User: The target is a DUF4176 domain-containing protein: MISRGRFSFRETEEGDENSMTQWSGILPPGSVVMLKGATRRLQIMGLVQANAETKKLYDYCAVPFPEGYAGPNRVIMFQHEDIDRIYAVGHLDEGTYSFLDHAEQRLRDLREGKMTFEEAMRTPWKKGAPNEI

The starting nanobody, numbered sequentially along its chain, is: QVQLQESGGGLVQPGGSLRLSCAASGSTSSIFAMGWYRQAPGKQREQVATINLGGITDYADSVKGRFTISRDNAKNTVYLQMNSLKPEDTAVYYCNAERPVTIFLSRNSWGQGTQVTVSS

Model: All structures and binding outcomes discussed here are computed predictions, not measurements.

User: What do P100S, L105F and S106G do together in the binder's CDR3?

Model: The variant is predicted to bind more weakly. Originally, P100 rests on target P72 and V75, L105 on target A50, A52, F117 and M121, and S106 pairs its backbone with target A50 and A52. The variant cannot be placed reliably, so the cause is unclear. The starting design remains the baseline.

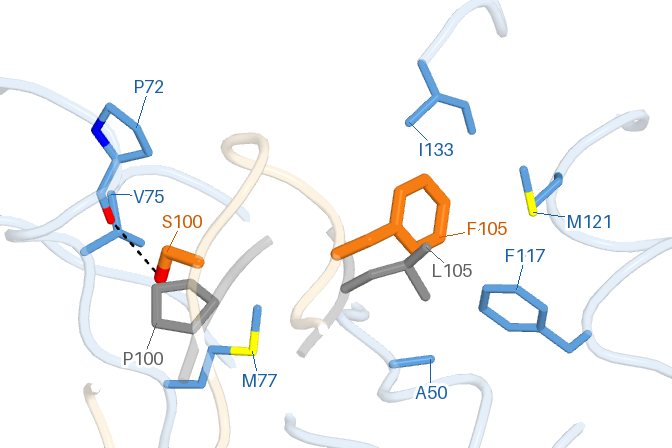
L105F and P100S near target P72, V75, F117 and M121, with old side chains gray, new ones orange and target residues blue. Each close-up shows one of several predicted models, with close polar atoms joined by dashes; the discussion ignores those that don't recur across predictions.

User: How about F104L with N108S?

Model: This pair is predicted to bind more tightly and becomes the baseline. L104 keeps the backbone pairing with target A50 but loses a hydrogen bond to Q49. S108 still bonds to target N51, and holds E53 through its backbone alone. Binder R107 and W110 gain packing on target E53 and T54 respectively, while S106 loses its bond to target N51. Smaller side chains may let the loop settle better, though neither substitution is isolated.

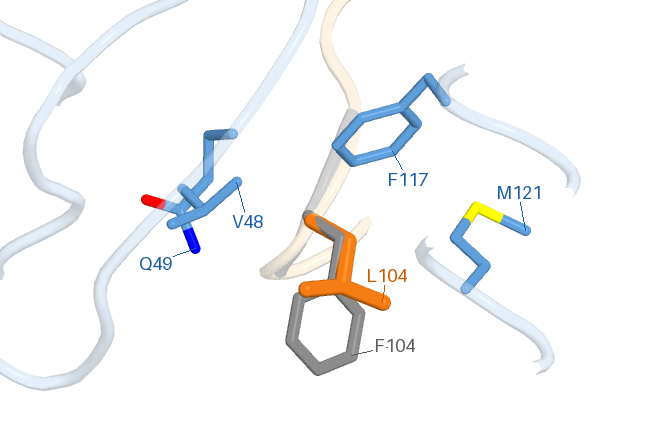
F104L beside target V48, Q49, F117 and M121.

User: What does G54L do in CDR2?

Model: Predicted binding is weaker. The glycine grazes target K36 and G37, whereas leucine packs against L35 and A38. Binder S106 regains its bond to target N51, but I56 loses target K36, so the added bulk may displace its neighbor.

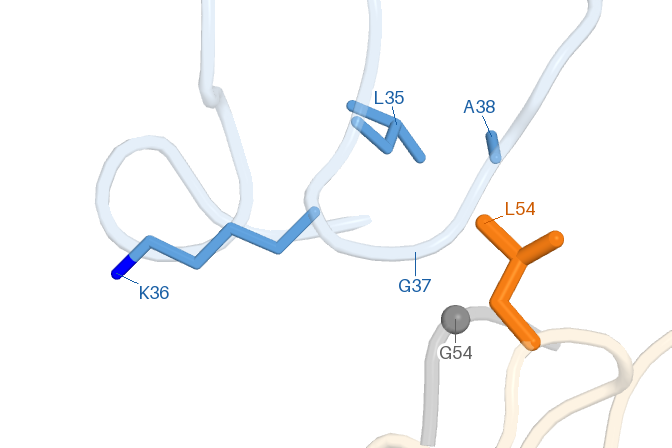
G54L beside target L35, K36, G37 and A38.

User: And T102L in CDR3?

Model: It is predicted to bind much more weakly, with no dependable placement. T102 only brushes target M77, so its contacts do not explain the drop.

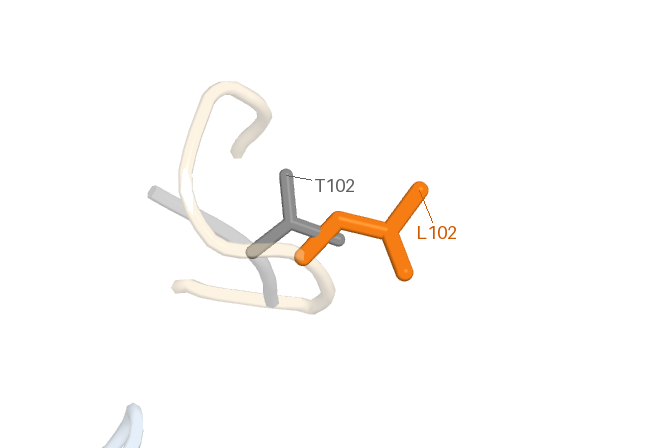
T102L, with no target residue close enough to draw.

User: What happens with G55T in CDR2?

Model: The design is predicted to bind more tightly, and T55 joins the baseline. Glycine has no lasting contact, while threonine lightly touches target K36 and G37. So faint a contact explains little, and an effect on loop shape is possible.

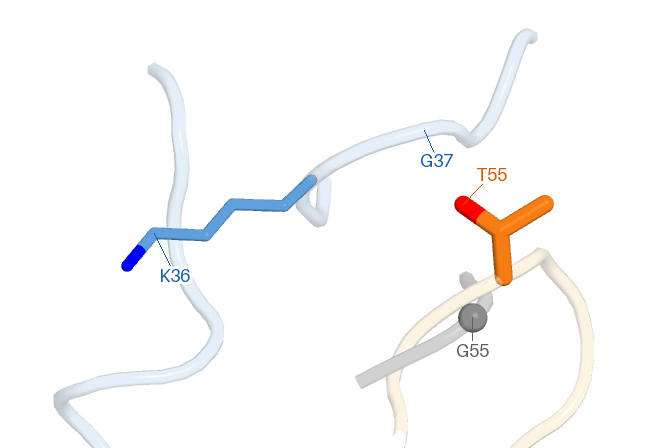
G55T beside target K36 and G37.

User: And T55F at that same position?

Model: Much weaker binding is predicted. Phenylalanine gives up the light touch on target K36 and G37, and binder I103 loses target Y69. The ring may be too large to settle against this target loop.

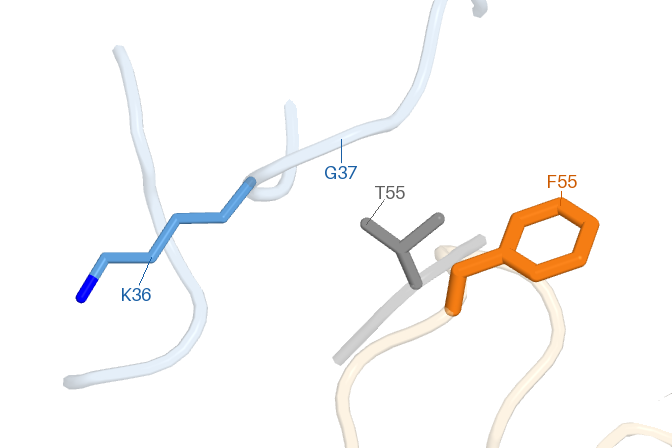
T55F near target K36 and G37.

User: How does F32H fare in CDR1?

Model: This variant is predicted to bind far more weakly and has no reliable pose. F32 lies against target Y58, I76 and M77, a largely hydrophobic patch that probably suits the smaller, more polar histidine poorly.

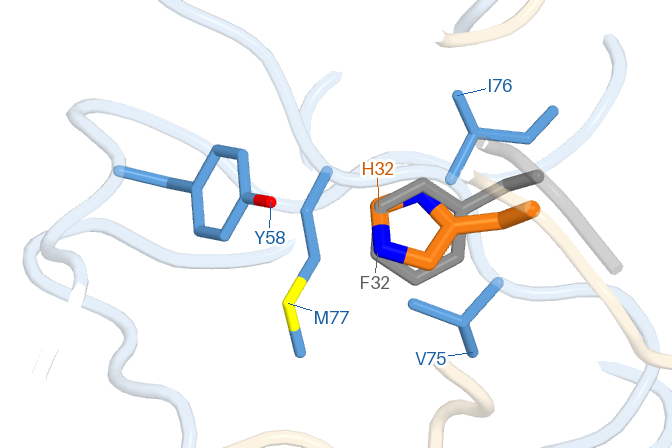
F32H beside target Y58, V75, I76 and M77.

User: What about I56H in CDR2 with L105Y in CDR3?

Model: Together they make predicted binding much weaker. I56 contacts target L35, K36 and D82; histidine loses L35 but adds a hydrogen bond to D82. Y105 keeps target A52, F117 and M121 but loses A50. Backbone bonds from binder I103 and L104 to target Q49 and A50 also vanish, suggesting that CDR3 shifts away from that strand.

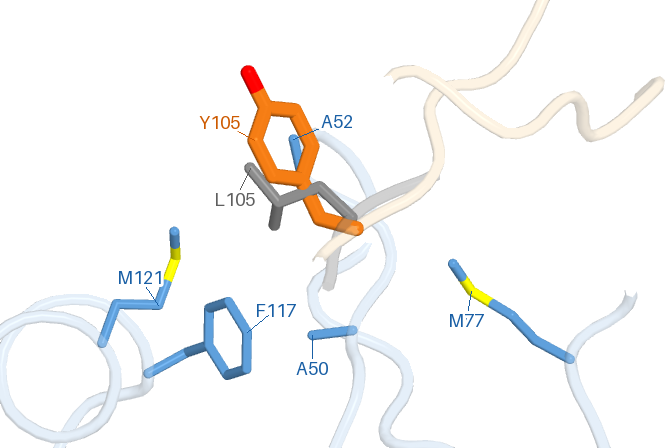
L105Y among target A50, A52, F117 and M121.

User: What does L105F do alone?

Model: It is predicted to bind more weakly. Like tyrosine, phenylalanine keeps target A52, F117 and M121 but not A50, and binder I103 again loses its backbone bond to target Q49. A rigid ring may fit less well here than leucine.

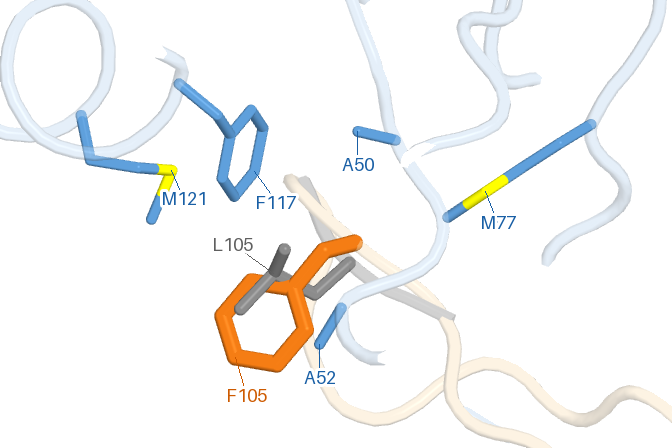
L105F among target A50, A52, F117 and M121.

User: And I56M with L105Q?

Model: The prediction is weaker binding. M56 retains target K36 and D82 but loses L35, and Q105 retains target F117 and M121 but loses A50 and A52. Both shed nonpolar contacts, so either could be responsible.

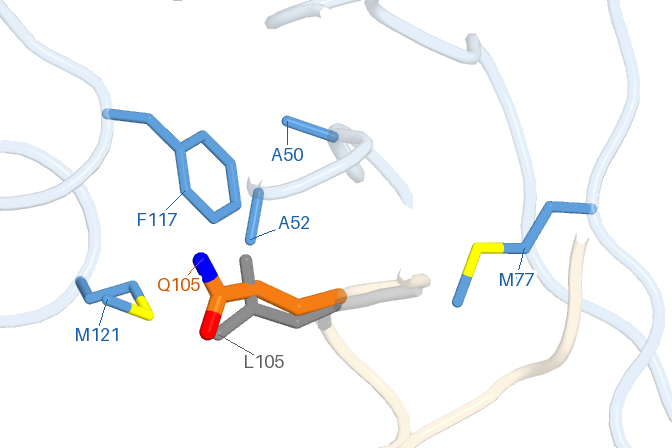
L105Q among target A50, A52, F117 and M121.

User: What comes of S106L in CDR3?

Model: The variant is predicted to bind much more weakly and cannot be positioned with confidence. S106 sits against target M77 while its backbone pairs with A50 and A52. That close approach probably leaves too little room for leucine.

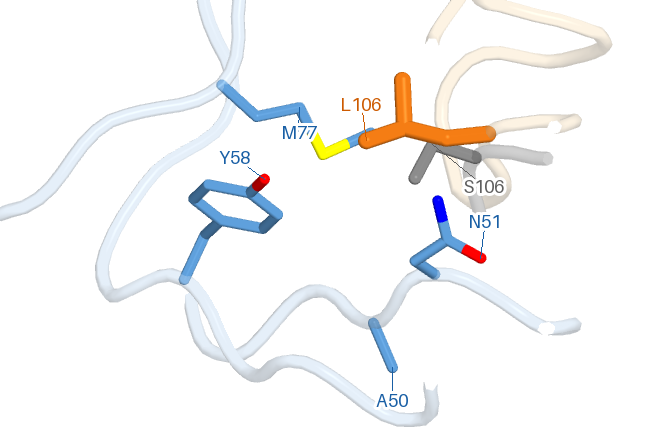
S106L beside target A50, N51, Y58 and M77.

User: How does the trial of F32M with T55S go?

Model: Predicted binding is far weaker. Of the ring's target partners Y58, I76 and M77, methionine keeps only M77, and S55 no longer brushes target K36 and G37. Binder L53 and L105 also lose target I76 and A50 respectively. Losing the broad aromatic face plausibly matters, but T55S may contribute.

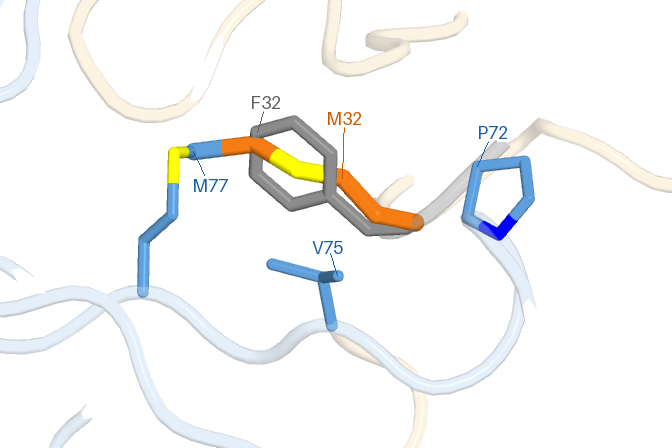
F32M near target P72, V75 and M77, with the old binder laid onto the new pose.

User: What about F32S, P100D and T102F?

Model: This combination is predicted to bind much more weakly, with no trustworthy pose. It puts polar groups where F32 meets target Y58, I76 and M77 and where P100 meets target P72, N73 and V75. It also adds bulk where T102 skims target M77. Any of these could hurt.

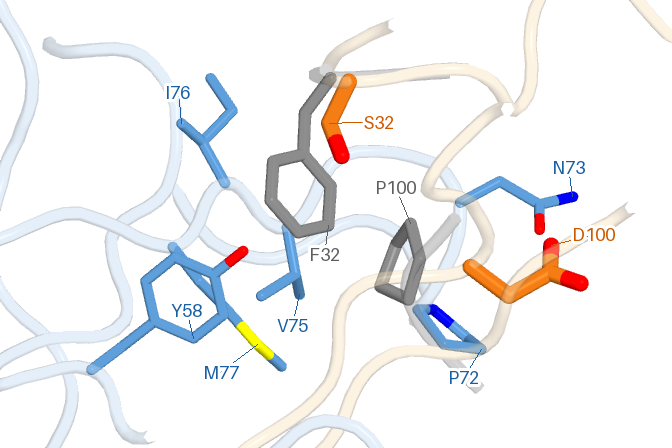
F32S and P100D near target Y58, P72, V75 and M77, with the variant laid onto the earlier pose.

User: And F32R with I103F?

Model: Far weaker binding is expected, and the new contacts are uncertain. Arginine brings charge to the hydrophobic patch that F32 covers. A ring replaces I103, which packs against target Y69 and bonds through its backbone to Q49. Their effects cannot be separated.

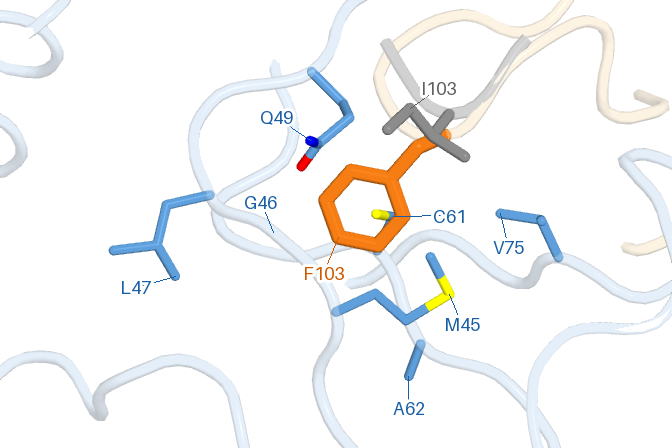
I103F near target M45, Q49, C61 and V75, with the variant laid onto the earlier pose.

User: What do S29D, T102G and I103L do?

Model: The design is predicted to bind more tightly, and all three enter the baseline. L103 keeps target Y69 and Q49 and also reaches M45, C61 and V75. G102 grazes target P72 and V75 as well as M77, and D29 in CDR1 brushes target N73, where serine had no stable contact. Binder L104 gains target F117 and S106 regains target N51, while P100 loses target P72 and L105 loses target A50. Leucine may fill a hydrophobic pocket better, perhaps helped by glycine's flexibility, but no single substitution can be credited.

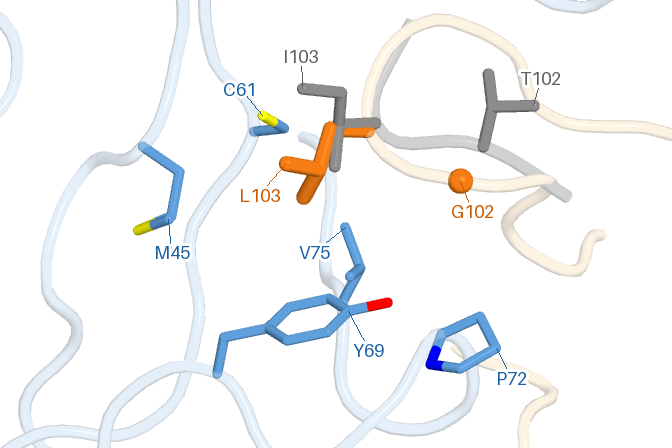
I103L and T102G among target M45, C61, Y69, P72 and V75.

User: How about G102P with L103R?

Model: This pair is predicted to bind much more weakly. P102 loses glycine's light contacts, and R103 gives up the pocket and the bond to target Q49, merely grazing M121. Binder L104 trades target F117 and M121 for Q49. A charge at a nonpolar site, a stiffened backbone or both could explain this.

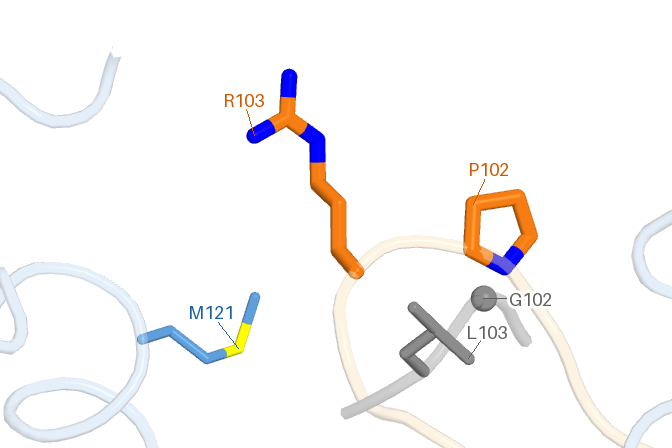
L103R and G102P near target M121, with the old binder laid onto the new pose.

User: What happens with S106H?

Model: Much weaker binding is predicted, without a reliable placement. Serine bonds to target A50, A52 and N51 and rests on M77. Histidine can form hydrogen bonds yet fares like leucine, which points to size as the problem.

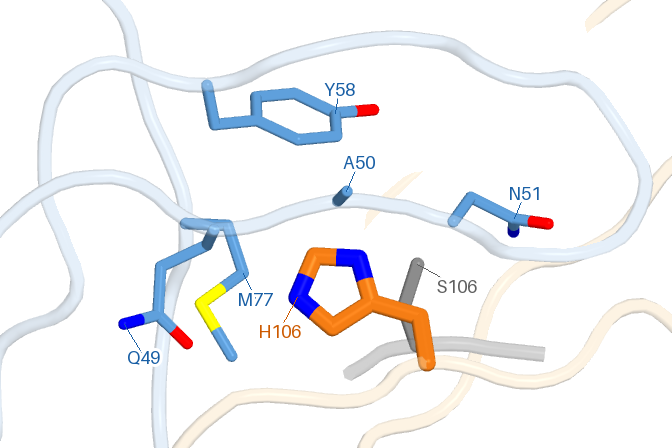
S106H beside target A50, N51, Y58 and M77.

User: And I56L?

Model: It is predicted to bind more weakly, so I56 stays. Leucine keeps isoleucine's contacts with target L35 and D82 and adds K36, so the contacts do not explain the result.

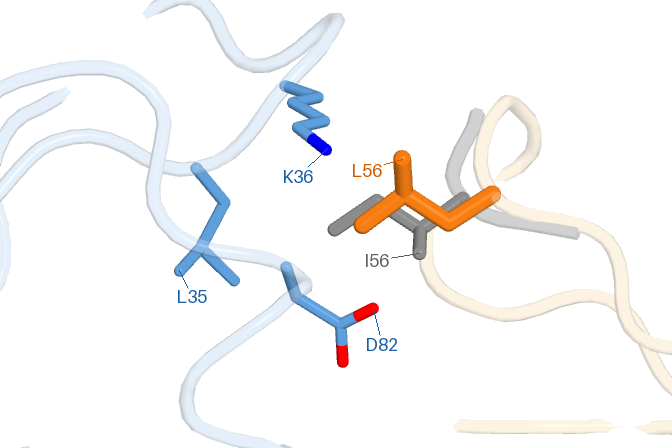
I56L beside target L35, K36 and D82.

User: Which design is best overall?

Model: The one carrying S29D, G55T, T102G, I103L, F104L and N108S. It is predicted to bind much more tightly than the start, with moderate confidence in its modelled interface. Its sequence is: QVQLQESGGGLVQPGGSLRLSCAASGSTDSIFAMGWYRQAPGKQREQVATINLGTITDYADSVKGRFTISRDNAKNTVYLQMNSLKPEDTAVYYCNAERPVGLLLSRSSWGQGTQVTVSS

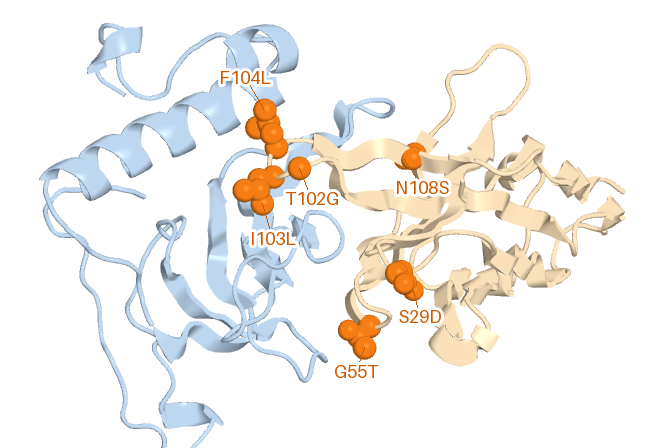
The final complex, with the target pale blue, the binder pale orange and side chains that differ from the start as orange spheres.

User: What does this target want from a binder?

Model: The predictions favor a CDR3 whose backbone, at 103, 104 and 106, bonds along target Q49, A50 and A52. Leucines supply the packing: L103 against target M45, C61, Y69 and V75, and L104 and L105 against target F117 and M121. Position 106 appears to need a small residue such as serine. Polar contacts adjoin these, with binder E98 bonding to target N51 and Y58, S108 to target N51 and E53, and R107 forming a salt bridge with target E53.

Outside CDR3, the predictions favor phenylalanine at 32 against target Y58, I76 and M77, threonine at 55 by target G37, and isoleucine at 56 on target L35 and D82. They disfavor bulky residues at binder 54, 55, 102 and 106, and an aromatic ring at 105. Charge at 32, 100 or 103 also looks unfavorable, though that evidence comes only from combined substitutions.